A nanobody against a bacterial glutaredoxin

The target is a bacterial glutaredoxin, with the sequence: MNMTLYHLPGCPYCARAIAKIDELELRDQVEFIAVPRPHEERAELAEITGGPVGVPTLVCRACKSEHVISDDDDAIIAHLEEKFKK

The starting nanobody, numbered sequentially rather than by an antibody scheme, is: QVQLVESGGGLVQAGGSLRLSCGASGTISSFYHTGWYRQASGKQRELVASIFNDGTTNYADSVKGRFTISRDNAKNTVYLQMNSLKPEDTAVYYCKAILREGTVADIYWGQGTQVTVSS

The two are predicted to dock like this:
């Protein structure tokens, strides 16, 4: 998978990011990982980001570096549009 | 563009010491988070030690009391001092750096340096 989206079911900001993934037909490139509701139980996400555990968080490996956008659905949507919109 | 270069690996007898360095090439404003990871043959890469820009550190249980991570911000260099080395510490050691601007971060990895601890 070229991308991973960390999300919390029922979160409207996560839903916006998922809707953009669906609009761009990117589901086959995105692994979806639901995070635990308590922030202190999000150790995997904290390790990947170096700290921040808010969602939605996108990890994009389709870039030269591993590109991470934490807790910012607007920035995630902009990144997806810039990278994949034709 | 940032490149990470590890150095200081090598062959050492058990009980000995090594100091690994991870230097950044290019211009960066700050490291947000830096860490050392290791991968022994046939095993998954594991965190060894990490340090945040505020100085907070984390260590794997297997290295606590023996390894120390430190940072020189002026040189954009992170160090791993490894004391009381054991054969179990034999692995390729990788530097990881996270550069963050607001909600966006980029993660960089070095190519790795071999550490071999002979019994």

All structures and binding effects described here are computed, not measured.

The first variant changes the binder's CDR3 loop, R to L at position 100 and T to S at position 103. R100 hydrogen-bonds to the target's T49 backbone and rests on its P52, while T103 bonds to target S70 and D72. Predicted affinity falls sharply relative to the parent, the best design so far. No reliable bound arrangement emerges. Leucine cannot supply arginine's hydrogen bond, though either edit could be responsible.

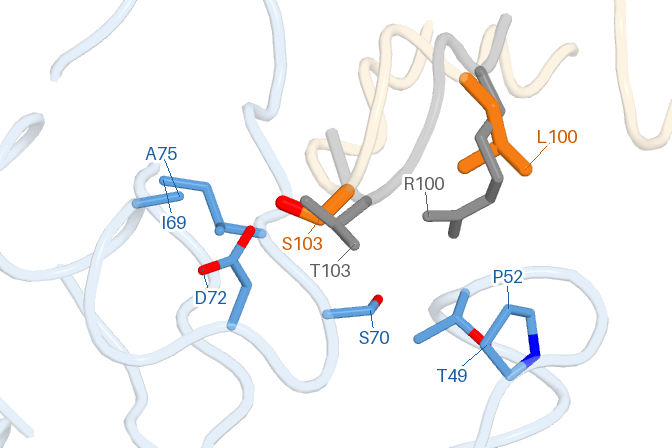
R to L at 100 and T to S at 103, overlaid on the parent's pose near target T49, P52, S70 and D72, with old side chains gray, new ones orange and target residues blue. The close-ups each come from a single predicted structure, whose polar contacts are dashed; the text goes by what most predictions agree on, which may be fewer bonds.

The binder is altered by A to I at position 105, whose backbone pairs with that of V68 in a target strand. Its modelled grip is greatly loosened. The placement becomes uncertain, perhaps because a side chain branched close to the backbone fits poorly against this strand.

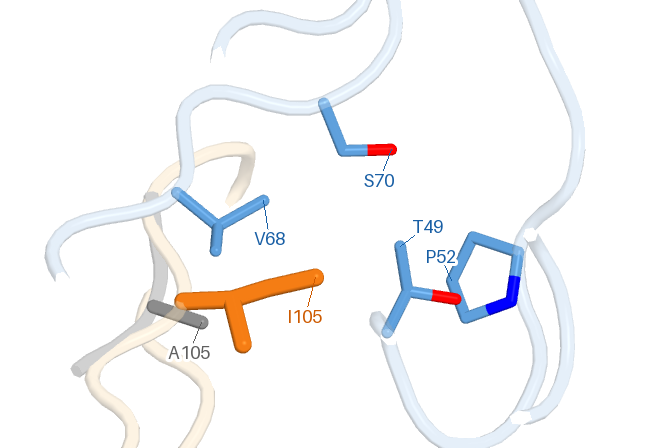
A to I at 105, with target T49, P52, V68 and S70.

In CDR1, H to Q at position 33 replaces a ring that lies against target G50. The variant is predicted to outperform the parent and takes its place. Q33 only grazes G50, but the binder's Y32 gains a hydrogen bond to the G50 backbone, while its I107 loses contact with target E66. The benefit may be indirect, with glutamine letting its neighbor settle.

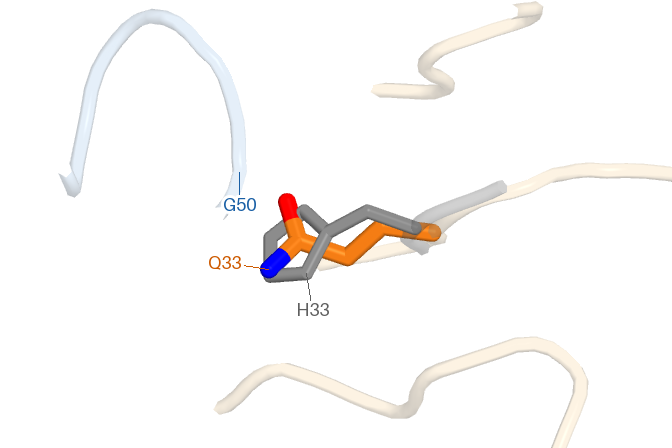
H to Q at 33, with target G50.

The next variant combines F to Y at position 52 in CDR2, which touches target G50, with T to R at position 103, which bonds to target S70 and D72. This binder is expected to grip better, and both edits are carried forward. Y52 keeps the ring contact and adds a hydrogen bond to the G50 backbone. R103 retains the S70 backbone pairing and trades the D72 contacts for a bond to the D71 backbone, and the binder's W109 gains a bond to target E66. A positive charge plausibly suits this acidic loop, but neither edit is tested alone.

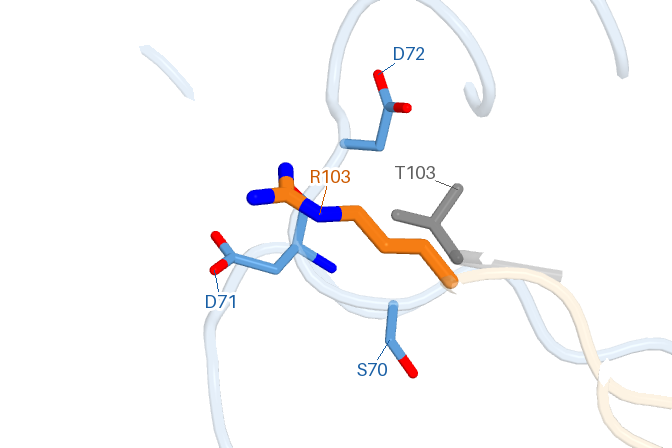
T to R at 103, with target S70, D71 and D72.

Carrying R to Q at position 100, where arginine still meets target T49 and P52, the binder is predicted to attach far less firmly. It finds no dependable position. Glutamine can donate hydrogen bonds, so arginine's reach or charge seems to matter in this parent.

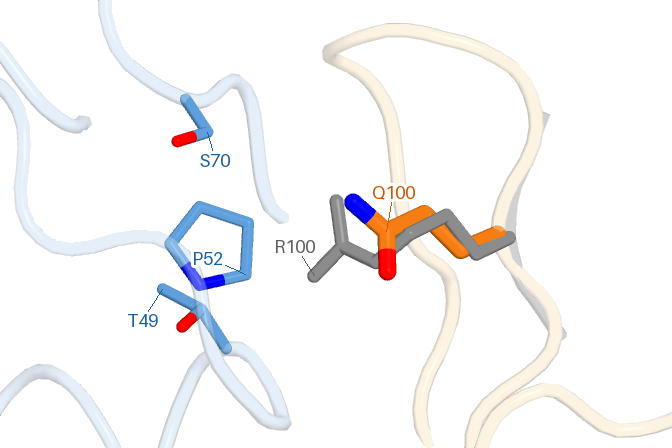
R to Q at 100, with target T49, P52 and S70.

Another variant pairs K to R at position 96 with R to N at position 100. K96 bonds to the backbone of target E47 and I48, and R100 contacts target T49 and P52. The computed effect on binding is strongly destabilizing, and the complex is poorly defined. Shortening residue 100 may be explanation enough, so arginine at 96 cannot be judged separately.

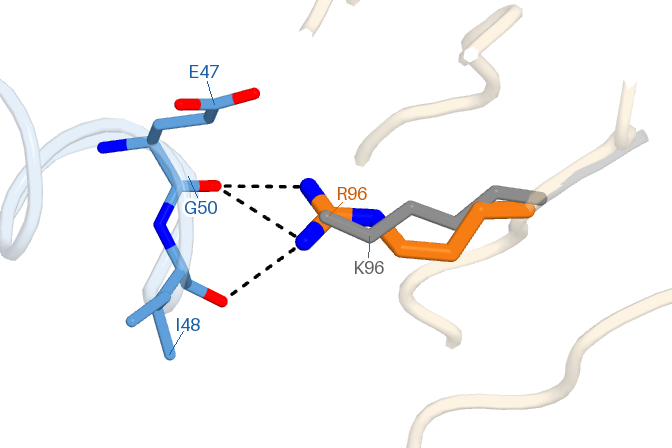
K to R at 96, with target E47, I48 and G50.

The edits R to L at position 103 and D to W at position 106 replace residues that bond to target S70 and D71, and to target S65 and H67, respectively. Predicted affinity drops steeply. With no trustworthy structure, one can only infer that hydrophobic groups suit one or both of these polar sites poorly.

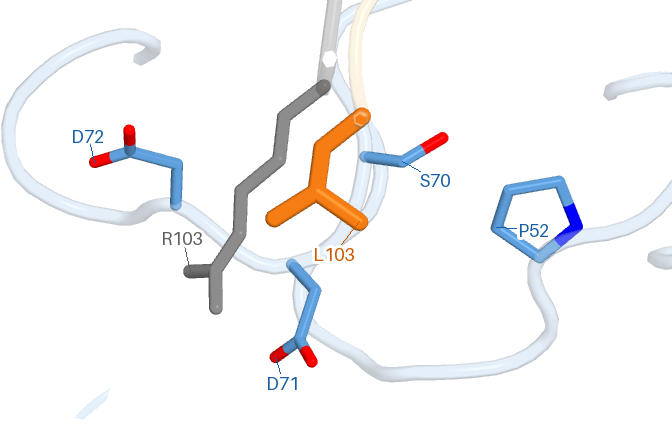
R to L at 103, with target P52, S70, D71 and D72.

The binder next receives A to V at position 105, which pairs with target V68, and D to S at position 106, which bonds to target S65 and H67. Its modelled hold is much weakened, and its position is unresolved. Valine branches as isoleucine does and serine removes a charge, so either could contribute.

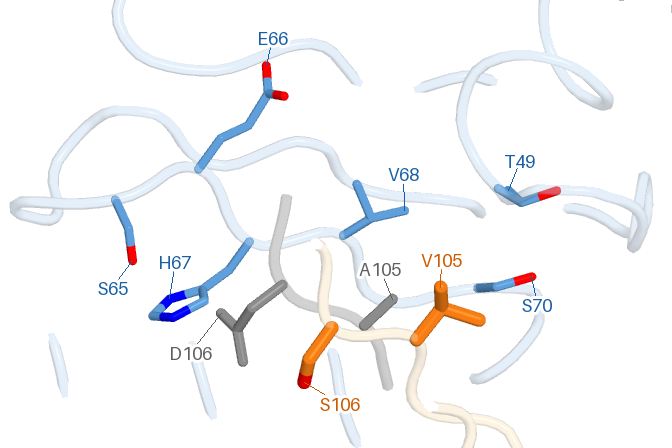
A to V at 105 and D to S at 106, with target T49, S65, H67 and V68.

K to G at position 96 comes with Y to F at position 108. The lysine bonds to the target's E47 and I48 backbone, and the tyrosine leans on its S65. The variant is predicted to underperform the parent badly, and no clear complex forms. Losing the whole lysine side chain seems a likelier cause than losing a hydroxyl, though the two are not separated.

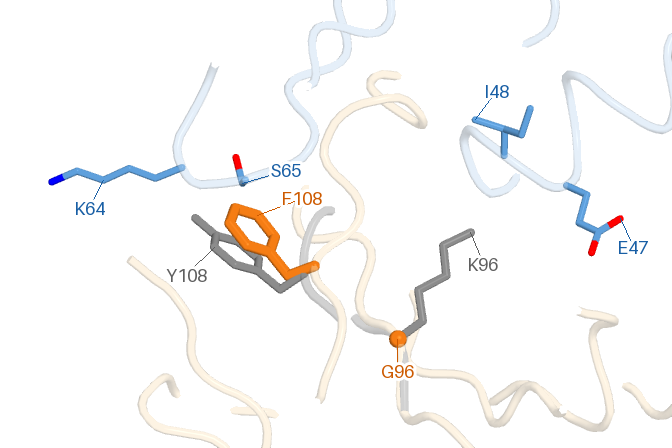
K to G at 96 and Y to F at 108, overlaid on the parent's pose near target E47, I48, K64 and S65.

With D to S at position 106 alone, replacing the aspartate that bonds to target S65 and H67, the binder is expected to grip far worse. Its placement is again unreliable. Serine probably lacks the reach or charge to engage these residues, and this edit alone could account for the earlier result with V105.

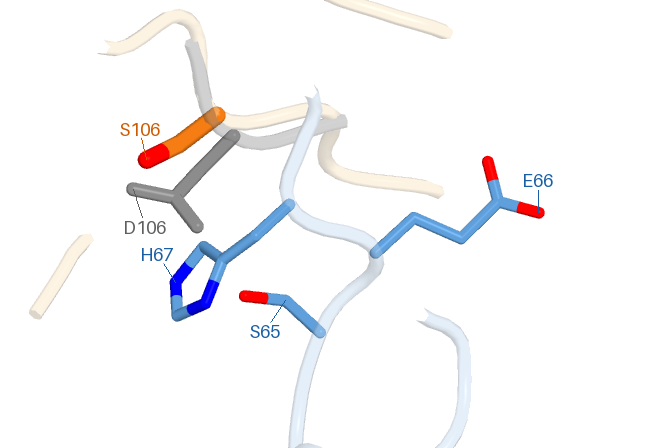
D to S at 106, with target S65, E66 and H67.

Y to S at position 32 removes a ring that covers target G50 and bonds to its backbone. The binder is predicted to attach less firmly. S32 merely brushes target T49 and G50. The binder's Q33 and S50 gain bonds to target E47, and Q33 moves against G50, but its Y52 loses the G50 bond and its I107 leaves target I48. The tyrosine apparently helps seat the neighboring loops.

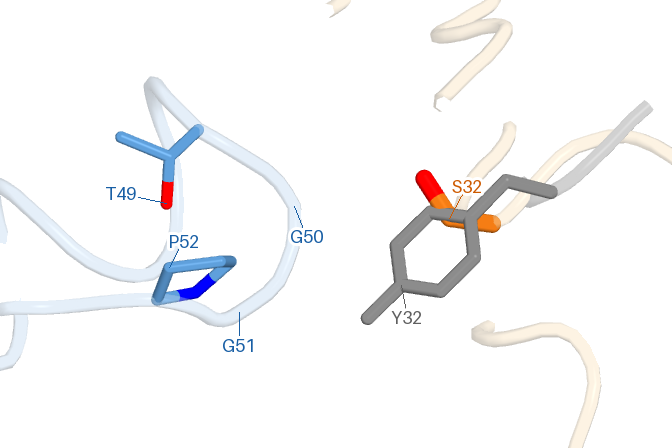
Y to S at 32, with target T49, G50, G51 and P52.

A further variant has A to F at position 105 and I to N at position 107. Their backbones pair with target V68 and E66, respectively, and I107 also touches target I48 and V68. The computed effect is stabilizing, and this becomes the parent. Both pairings survive. F105 lies against target T49, P52, V68 and S70, while N107 adds hydrogen bonds to the I48 backbone and to E66. Elsewhere, binder I98 meets target T49, R103 meets D72, and W109 pairs with the K64 backbone. Binder R100 gives up T49 and P52, and D106 loses its S65 bond. The flat ring may fill space that isoleucine could not, taking over from R100, but the gain belongs to the two edits together.

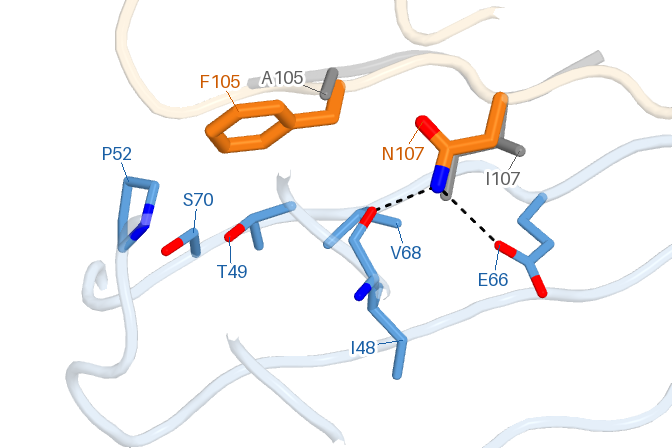
A to F at 105 and I to N at 107, with target I48, T49, P52, E66, V68 and S70.

D to G at position 106 and N to Y at position 107 replace the side chains bonding to target H67 and to target I48 and E66. Predicted affinity decreases greatly, with no credible binding geometry. Glycine may slacken the strand and cannot replace aspartate's bond, while tyrosine may be too large for its site.

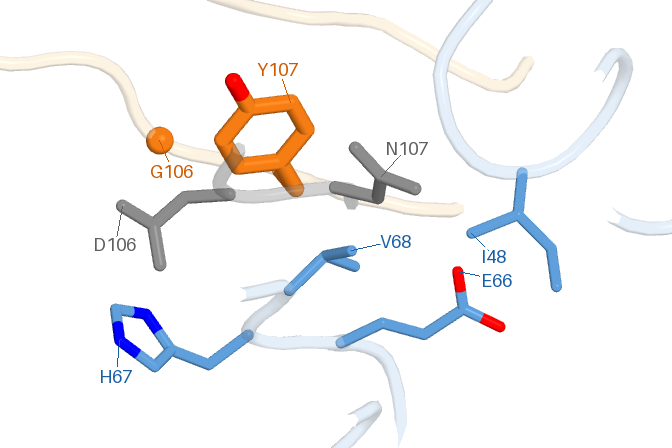
D to G at 106 and N to Y at 107, overlaid on the parent's pose near target I48, E66, H67 and V68.

The binder is altered by F to Y at position 105, nestled among target T49, P52, V68 and S70, and N back to I at position 107, bonded to target I48 and E66. Its modelled grip is much loosened. Y105 keeps the same contacts, while I107 exchanges the side-chain bonds for nonpolar contact with I48 and V68. Binder I98 leaves target T49, and W109 loses its K64 pairing. The missing asparagine bonds may explain this, but so might a poorly accommodated tyrosine hydroxyl.

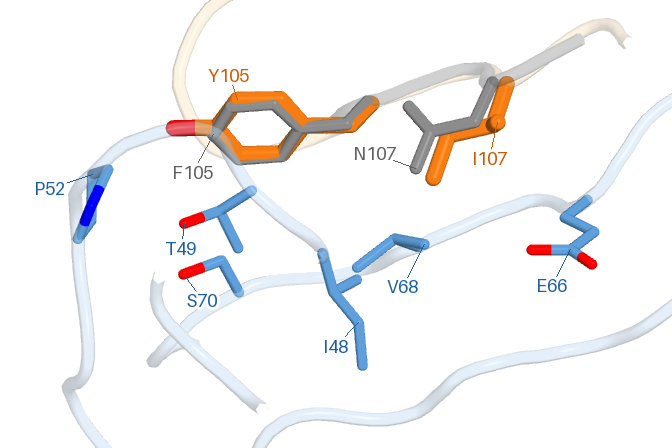
F to Y at 105 and N to I at 107, with target I48, T49, P52, E66, V68 and S70.

K to I at position 96, which bonds to the target's E47 backbone, accompanies V to P at position 104, which only skims target H67 and V68. The variant is predicted to perform far below the parent, and its docking is uncertain. Isoleucine cannot make lysine's bond, and proline may distort the pairing strand.

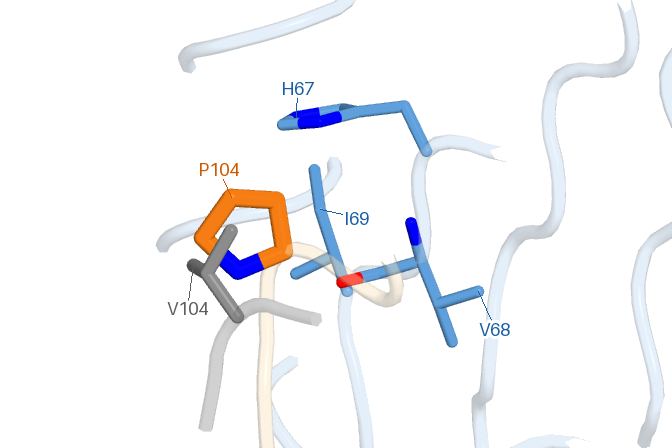
V to P at 104, overlaid on the parent's pose near target H67, V68 and I69.

With Y to W at position 108, which rests on target S65, the binder is expected to grip about the same, and the parent is retained. W108 also reaches target K64, and binder D106 regains S65, but the binder's I98 and W109 lose their T49 contact and K64 pairing. Gains and losses appear to cancel.

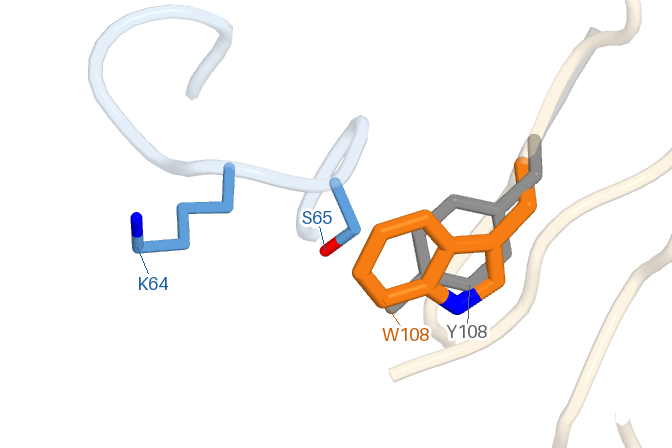
Y to W at 108, with target K64 and S65.

Y to W at position 52 and I to W at position 98 enlarge residues that contact target G50 and T49, respectively. The binder is predicted to attach far less firmly, and no convincing complex appears. Either tryptophan could crowd this stretch of the target.

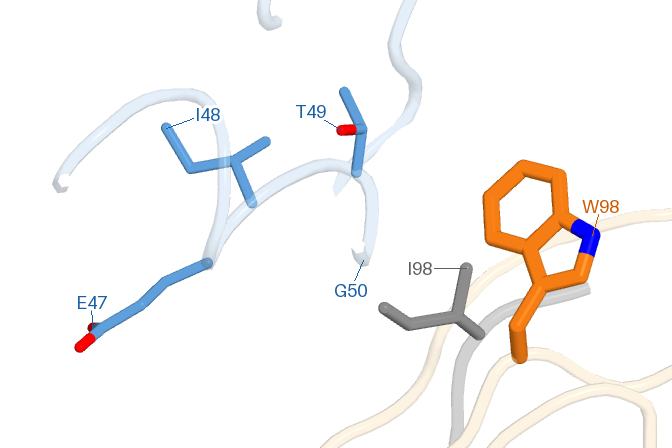
I to W at 98, overlaid on the parent's pose near target E47, I48, T49 and G50.

The best design overall carries Q33, Y52, R103, F105 and N107. It is predicted to bind far better than the start, with a confidently modelled interface, and its sequence is: QVQLVESGGGLVQAGGSLRLSCGASGTISSFYQTGWYRQASGKQRELVASIYNDGTTNYADSVKGRFTISRDNAKNTVYLQMNSLKPEDTAVYYCKAILREGRVFDNYWGQGTQVTVSS

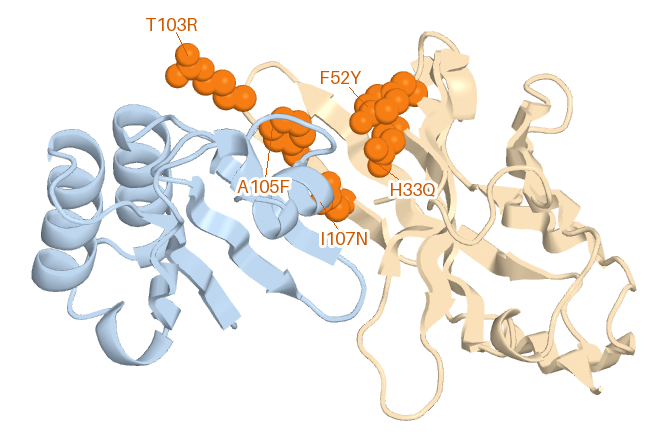
The final complex, with the target pale blue, the binder pale orange and the side chains that differ from the start as orange spheres.

The predictions favor a binder whose CDR3 pairs backbone to backbone with target K64, E66, V68 and S70. Along that strand they favor arginine at 103 beside the target's acidic loop, phenylalanine at 105 against its T49 and P52, aspartate at 106 for its H67, and asparagine at 107 for its I48 and E66. Position 108 accepts tyrosine or tryptophan. Around the end of the target's helix, they favor lysine at 96 bonding to the E47 backbone, isoleucine at 98 against T49, and tyrosines at 32 and 52 bonding to G50, with glutamine at 33. Several of these preferences rest on paired edits.

The predictions argue against serine at 32 or 106, isoleucine at 105, and replacing R100 while it still contacts the target. Less directly, they discourage replacing K96, putting proline or glycine in the pairing strand, and introducing tryptophan at 52, 98 or 106.